The target is a VCBS repeat-containing protein.

Target sequence: MKKHLQCGLTAALTLALLLTACGQKEADANDTPPDAQAGSLYEDFFTGDVTVTANLINAGVEATTSSFHAPDVYATKGVDGSDMDWTITRFALLDLDGDGADELVLNIDFSGEEEYVILTCYDGAVYANQIVYRGFLSPKADGTVAWSNGAFDNGYARFRFENGVLVYEDFASMSEGSDGNAVYTLNGESIDEAAYSAFLDEQAAKDDLAWTEFSVDAVNAALAG

Starting minibinder sequence: MRFKDQYEWLKENFSEDDPHVKEFRNILFFLVFLVPGGSKDEAYLESLRKRLNAIYDSAKRRK

Backbone model:
């Protein structure tokens, strides 16, 4: 954020004419409240009037830009003959990276299993970041989550965004050491099992992420608030 | 074979943390949810579909 470009950071008075992270119709701005610009673009995401950069995280594959709106999204089941169905069930607005602008987290039922997409704004555009499978477990109100790649490869992270692209910032992990025993890491330091267990209790005691039942009206109401 | 059938087979034969399952699911969901109305880089989308088939074929050989 060294250029002061934030999703929703730029949207007041003359700042609305300079730069907004979430408004294709608005210029970059230094003094504009970010939430007003982000809310406008997130609202447009569901009506199909905004072009979105979609990021496929964790597959090493380049991001894809597409334009879509909610009715078209519901109509595209059966890609290559697939009948996999999805429904956006819940959402949350919160400032995941501490930049003063909220991200929009979508919880999607994908054929009876949960998926997550995080919308952020950068440089006047919406970025849709797909969360890796099992990368958004037990999310907490402070924006921290658990992730798992298996019994010997799991941990806890928070998020940052680099030019609209989601980056995991791991702060705790359990892995398998060279001797086959577990190795525990917390805030960059190796610790013993008892200290890691204490961390787990502290993490579990945090307030859970607060979800709102999804509807476009509910999202718009939350953005206005 | 449809990608839905490949995914169901993967889930029946591998744990949910298995790399074949995770990568397959990530790509499949991306194609279904995030690319639904896009008239985008067709070569890129085709590469993803080919990757799905490659994951499935690799997993089948291991079973």
């Amino acid at each position: 954020m060294k250029k002061h470009l934030q999703c929703g950071l730029t949207a007041a008075l003359t700042l609305a004419l300079l730069l907004t992270a979430c408004g294709q119709k608005e210029a970059d701005a230094n003094d504009t409240p970010p939430d007003a610009q982000a809310g406008s673009l997130y609202e447009d995401f569901f009506t199909g009037d905004v072009t979105v950069t979609a990021n496929l995280i964790n597959a090493g594959v380049e991001a894809t830009t597409s334009s879509f709106h909610a009715p078209d999204v519901y109509a595209t089941k059966g890609v290559d003959g697939s009948d996999m169905d999805w429904t956006i069930t819940r959402f949350a607005l919160l400032d995941l990276d501490g930049d003063g602008a909220d991200e929009l987290v979508l919880n999607i039922d994908f054929s009876g299993e949960e998926e997550y997409v995080i919308l952020t704004c950068y440089d006047g555009a919406v970025y849709a970041n797909q969360i890796v499978y099992r990368g958004f477990l037990s999310p907490k109100a402070d924006g921290t989550v658990a992730w798992s790649n298996g019994a010997f490869d799991n941990g806890y992270a928070r998020f940052r965004f680099e030019n609209g692209v989601l980056v995991y910032e791991d702060f705790a992990s359990m892995s398998e050491g060279s001797d086959g025993n577990a190795v525990y890491t917390l805030n960059g330091e190796s610790i013993d099992e008892a200290a890691y267990s204490a961390f787990l209790d502290e993490q579990a005691a945090k307030d859970d992420l607060a979800w709102t039942e999804f509807s476009v009206d509910a999202v718009n109401a939350a953005l206005a608030g | 074979m449809r990608f839905k059938d490949q995914y169901e087979w993967l889930k029946e034969n591998f744990s949910e943390d298995d790399p074949h399952v995770k990568e397959f699911r990530n790509i499949l969901f991306f194609l279904v949810f995030l690319v639904p109305g896009g008239s985008k880089d067709e070569a890129y989308l085709e590469s993803l579909r080919k990757r799905l088939n490659a994951i499935y074929d690799s997993a089948k050989r291991r079973k």

Nothing here has been assayed; all structures and effects on binding are model predictions.

Taken on its own, K to I at position 22, in the binder's second helix, is predicted to favor binding. The lysine hydrogen-bonds to target N149 and the backbones of Y133 and S148, whereas isoleucine keeps only the packing against Y133. A nonpolar side chain may suit this aromatic neighbor while costing less to desolvate. This candidate becomes the incumbent.

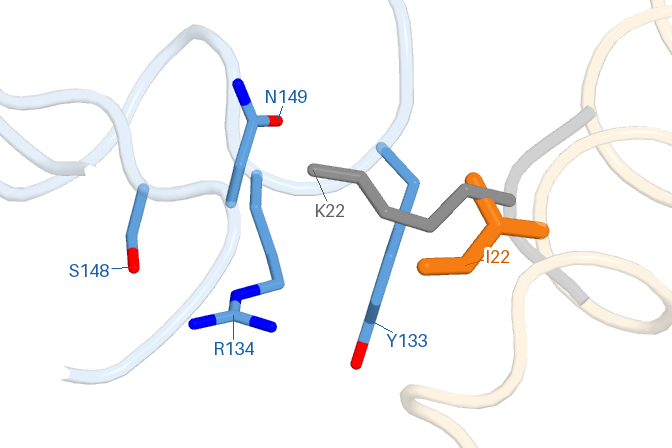
K to I at position 22 beside target Y133, S148 and N149, with the old side chain gray, the new one orange and target residues blue. The close-ups each come from a single predicted structure, whose polar contacts are dashed; the discussion ignores those that don't recur across predictions.

Relative to the incumbent, V to H at position 35, in the second helix, makes the predicted interaction weaker. Valine grazes target A54, T64 and S66; histidine lies against F68, and binder L34 loses contact with target Q130. The larger, more polar ring may fit poorly here, and valine stays.

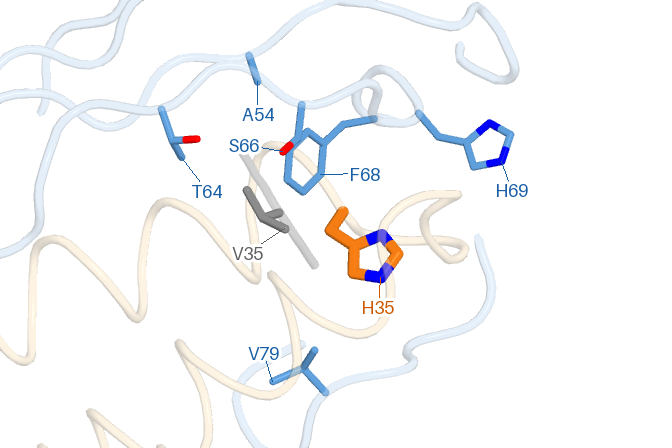
V to H at position 35, near target A54, T64, S66 and F68.

If F to L at position 30 is introduced, binding is expected to weaken greatly. From the second helix, phenylalanine covers target A54, N55, L56, T64 and Q130, while leucine only brushes V61 and Q130. Binder F33 also loses target I88, I108 and V117, suggesting that the ring helps seat the whole helix. Phenylalanine is retained.

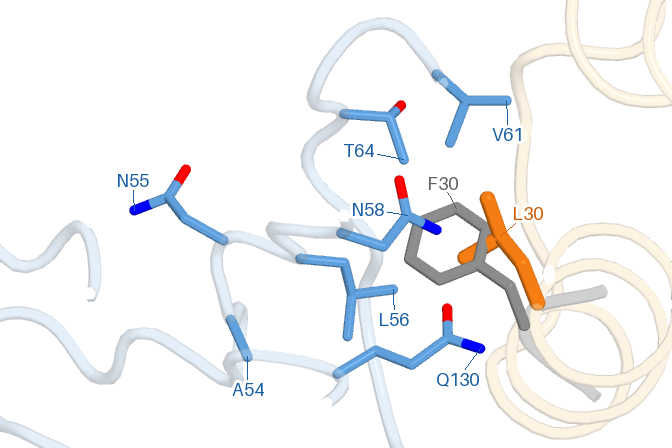
F to L at position 30, near target A54, N55, L56 and Q130.

Taken together, F to V at position 29 and L to Y at position 31, both in the second helix, are predicted to favor binding. Valine keeps the phenylalanine's contacts with target F110 and E115 but covers less surface. Tyrosine packs against target D80 and hydrogen-bonds to it, where leucine has no lasting partner. Neither replacement can be credited separately, and both enter the incumbent.

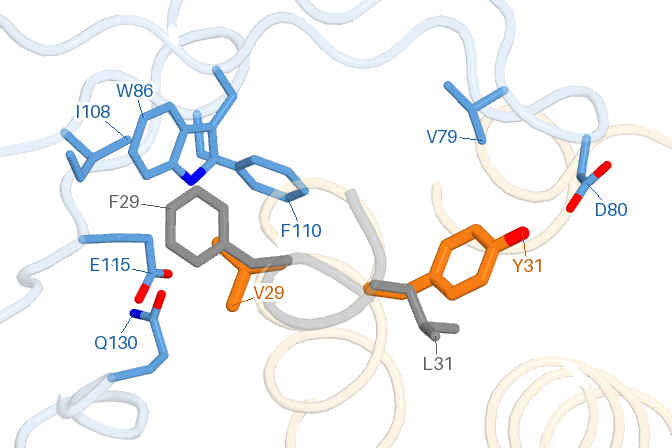
F to V at position 29 and L to Y at position 31, near target D80, F110 and E115.

Relative to the incumbent, E to F at position 16 with F to Y at position 33 makes the modelled interaction weaker. Loop residue 16 trades a salt bridge with target R134 for packing against Y133. In the second helix, tyrosine 33 hydrogen-bonds to target Y74 but loses the phenylalanine's contacts with F45 and A128. A hydroxyl may be unwelcome in this nonpolar pocket, although either replacement could be responsible. Both are discarded.

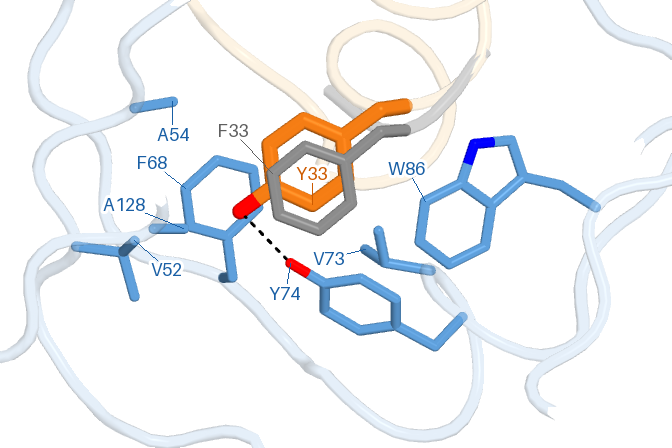
F to Y at position 33, among target F68, V73, Y74, W86 and A128.

If Y to H at position 44, in the third helix, is introduced, binding is expected to weaken. Tyrosine lies against target E62 and T64 and hydrogen-bonds to the E62 backbone. Histidine keeps only T64, probably because its reach is shorter. Tyrosine stays.

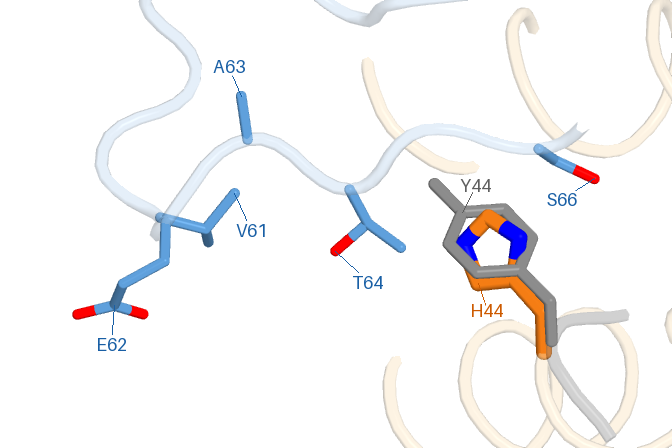
Y to H at position 44, near target E62 and T64.

Taken on its own, P to L at position 36, late in the second helix, is predicted to favor binding. Proline rests against target T76 and V79, leucine against P71. Binder F33 also gains target P71, and binder D41 a hydrogen bond to target T64. Removing proline's backbone constraint may let this segment settle more favorably. Leucine joins the incumbent.

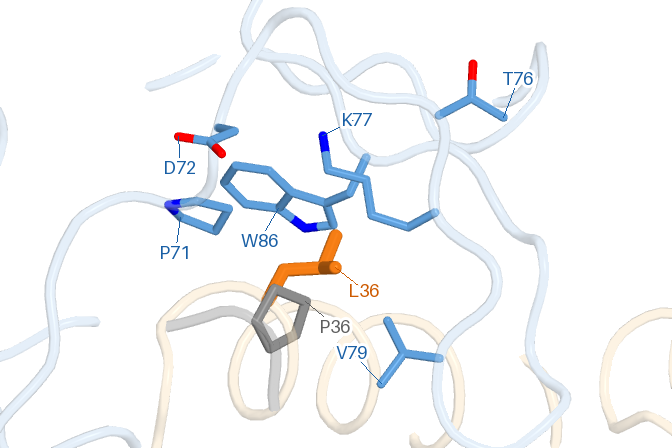
P to L at position 36, near target P71, T76 and V79.

Relative to the incumbent, F to Y at position 30 leaves the predicted interaction about as strong. Tyrosine preserves the packing against target A54, N55, L56 and Q130 and adds a hydrogen bond to the A54 backbone. Given the leucine result, the aromatic ring seems to be what matters. The incumbent keeps phenylalanine.

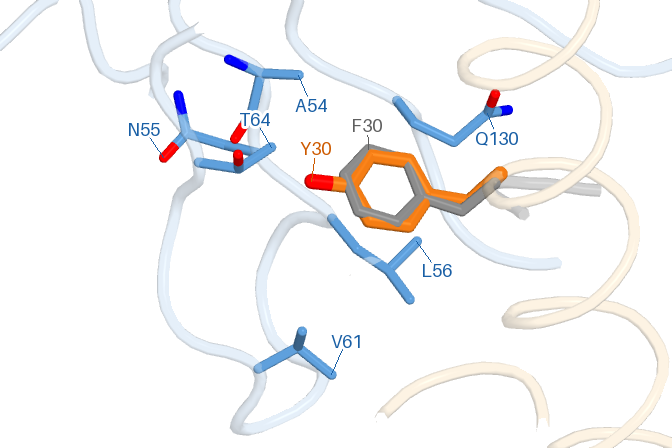
F to Y at position 30, near target A54, N55, L56 and Q130.

If V to W at position 32, in the second helix, is introduced, binding is expected to stay about the same. Both residues contact target W86 and F110, and tryptophan also reaches V79, S82 and M84. The site apparently accommodates bulk without rewarding it, so valine remains.

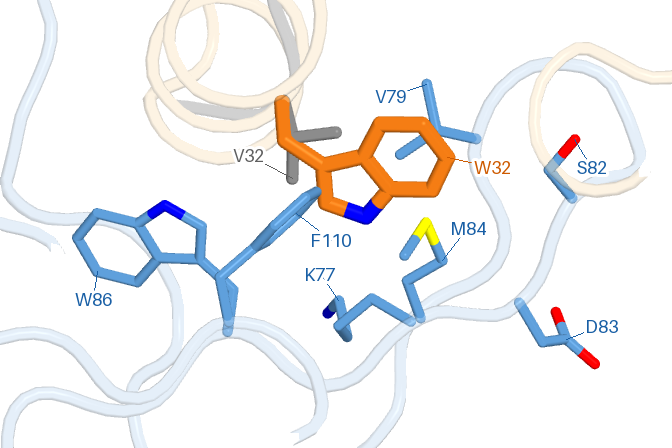
V to W at position 32, near target M84, W86 and F110.

Taken together, L to R at position 36 and L to K at position 48 appear binding-neutral in the model. Arginine exchanges target P71 for a salt bridge with D80, a hydrogen bond to the M84 backbone and packing against W86. Desolvating its charge may offset these gains. Third-helix residue 48 only skims target V61 in either form. Neither replacement is kept.

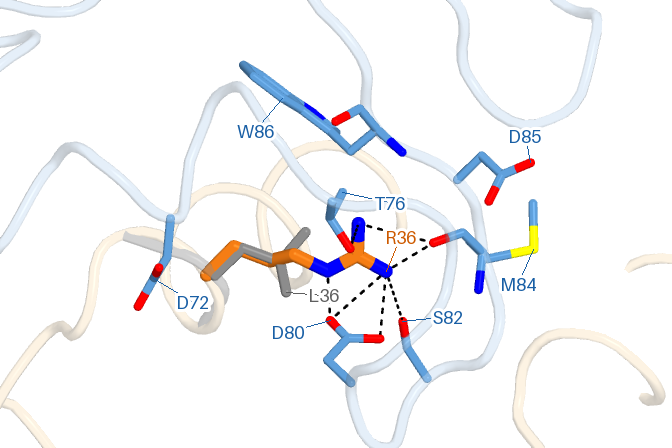
L to R at position 36, near target D80, M84 and W86.

Relative to the incumbent, I to V at position 27 with G to L at position 37, both in the second helix, leaves predicted binding essentially unchanged. Either residue at 27 merely grazes target L56. Leucine 37 gives up glycine's backbone hydrogen bonding with target H69 and packs against F45, F68 and Y74, while binder F33 and L34 lose F68. Packing seems redistributed rather than increased, and the incumbent stands.

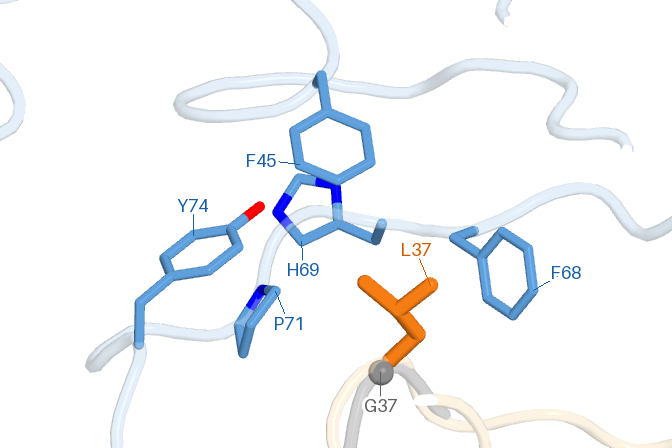
G to L at position 37, near target F45, F68, H69 and Y74.

If Y to W at position 31 is introduced, binding is expected to change little. The hydrogen bond to target D80 gives way to packing against S82, suggesting that the bond is dispensable when another large ring takes tyrosine's place. The incumbent keeps tyrosine.

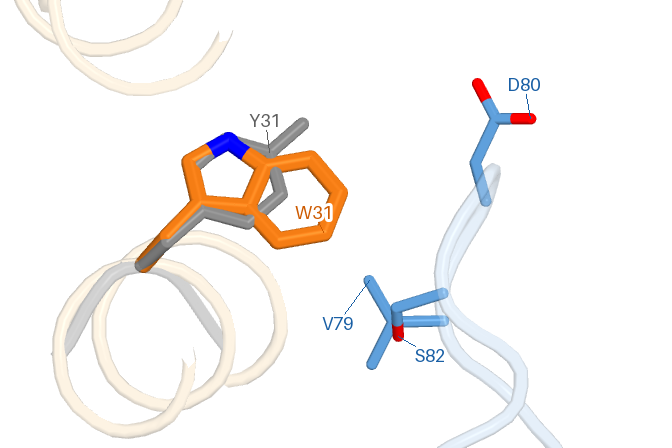
Y to W at position 31, near target D80 and S82.

Taken together, L to M at position 28 and L to D at position 34, both in the second helix, are predicted to disfavor binding strongly. Methionine preserves leucine's contacts with target M84 and F110. Aspartate hydrogen-bonds to target S66 but abandons the packing against T64 and F68. A charge beside this largely nonpolar surface is the likelier cause, though it is not tested alone. Both leucines stay.

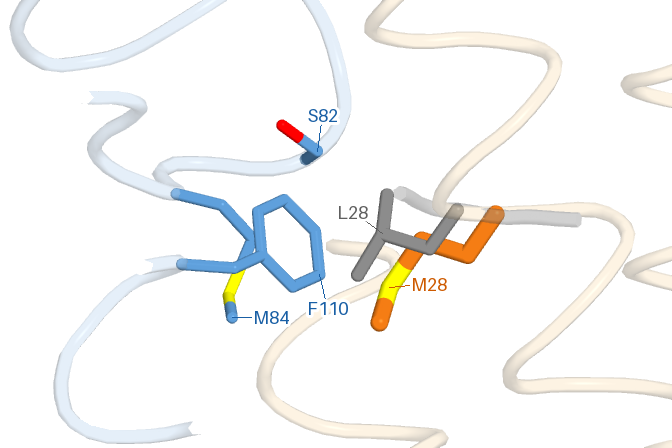
L to M at position 28, near target M84 and F110.

Relative to the incumbent, E to Q at position 16 makes the modelled interaction neither stronger nor weaker. A hydrogen bond to target Y133 replaces the salt bridge with R134. The charge thus seems unnecessary, which hints that its loss alone does not explain the earlier result with F16 and Y33 in the binder. Glutamate is retained.

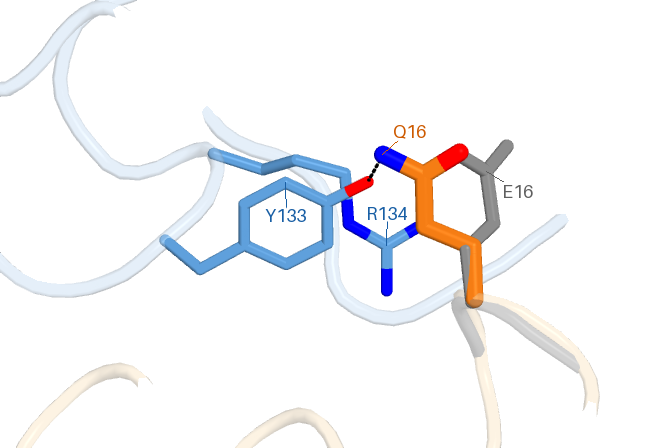
E to Q at position 16, near target Y133 and R134.

If V to F at position 29 and L to A at position 36 are introduced, binding is expected to stay about the same. The restored phenylalanine keeps target F110 and E115, adds M84 and E113, and loses Q130. Alanine touches target W86 instead of P71. Unless the effects cancel, neither position depends much on side-chain size. The incumbent is unchanged.

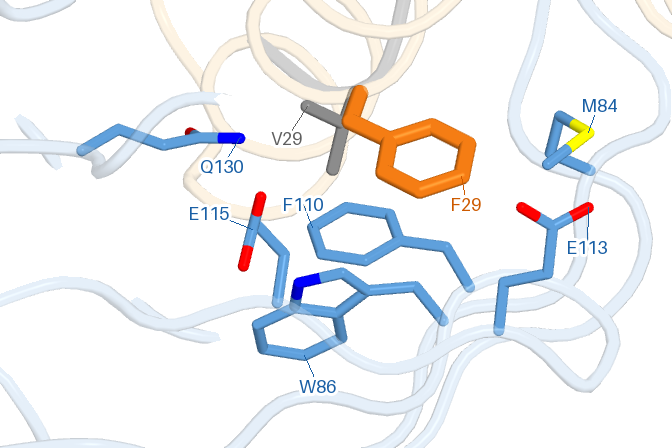
V to F at position 29, near target M84, F110, E113 and E115.

Taken together, Y to M at position 7 and L to Q at position 36 are predicted to be binding-neutral. In the first helix, methionine loses tyrosine's packing against target M84 and E113 and its hydrogen bond to E113. Glutamine keeps target P71, adds A75 and hydrogen-bonds to the M84 backbone. The contacts do not establish whether these changes are minor or compensating. Neither is adopted.

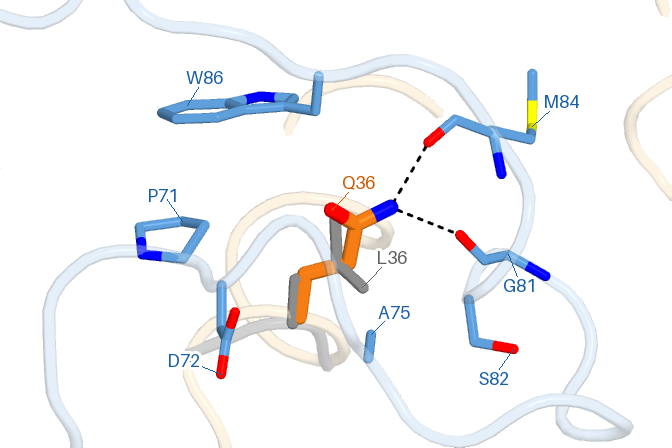
L to Q at position 36, near target P71, A75 and M84.

The best design overall is the seventh candidate, carrying I22, V29, Y31 and L36. It is predicted to bind far better than the starting design, with a confidently modelled interface.

Final sequence: MRFKDQYEWLKENFSEDDPHVIEFRNILVFYVFLVLGGSKDEAYLESLRKRLNAIYDSAKRRK

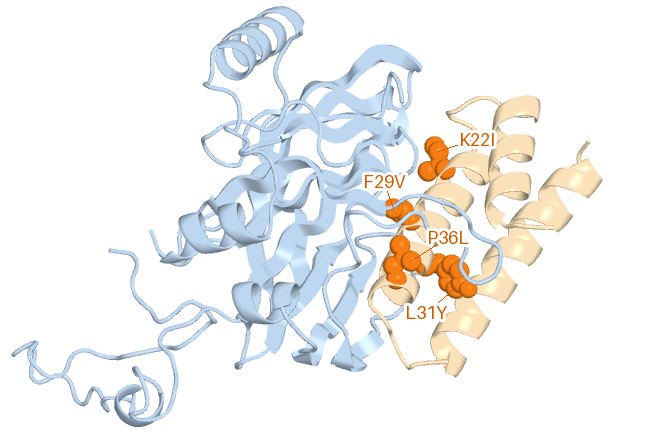
The final complex, with the target pale blue, the binder pale orange and side chains that differ from the start as orange spheres.

For this target, the predictions favor a largely nonpolar face on the binder's second helix. Position 30 needs an aromatic ring, F or Y, over target A54 to L56. Isoleucine suits position 22 beside target Y133, and third-helix Y44 suits target E62 and T64. Paired replacements suggest keeping binder F33 in the pocket of target F45, F68 and W86, and binder L34 against target T64 and F68. Position 31 accepts Y or W, position 32 accepts V or W, and position 36 appears to accept varied residues in place of proline.

The predictions disfavor leucine at 30 and histidine at 35 or 44. Aspartate at 34 and tyrosine at 33 are also suspect, though each appears only alongside another replacement. Added hydrogen bonds or salt bridges do not reliably improve predicted binding, and are a doubtful exchange for close nonpolar packing.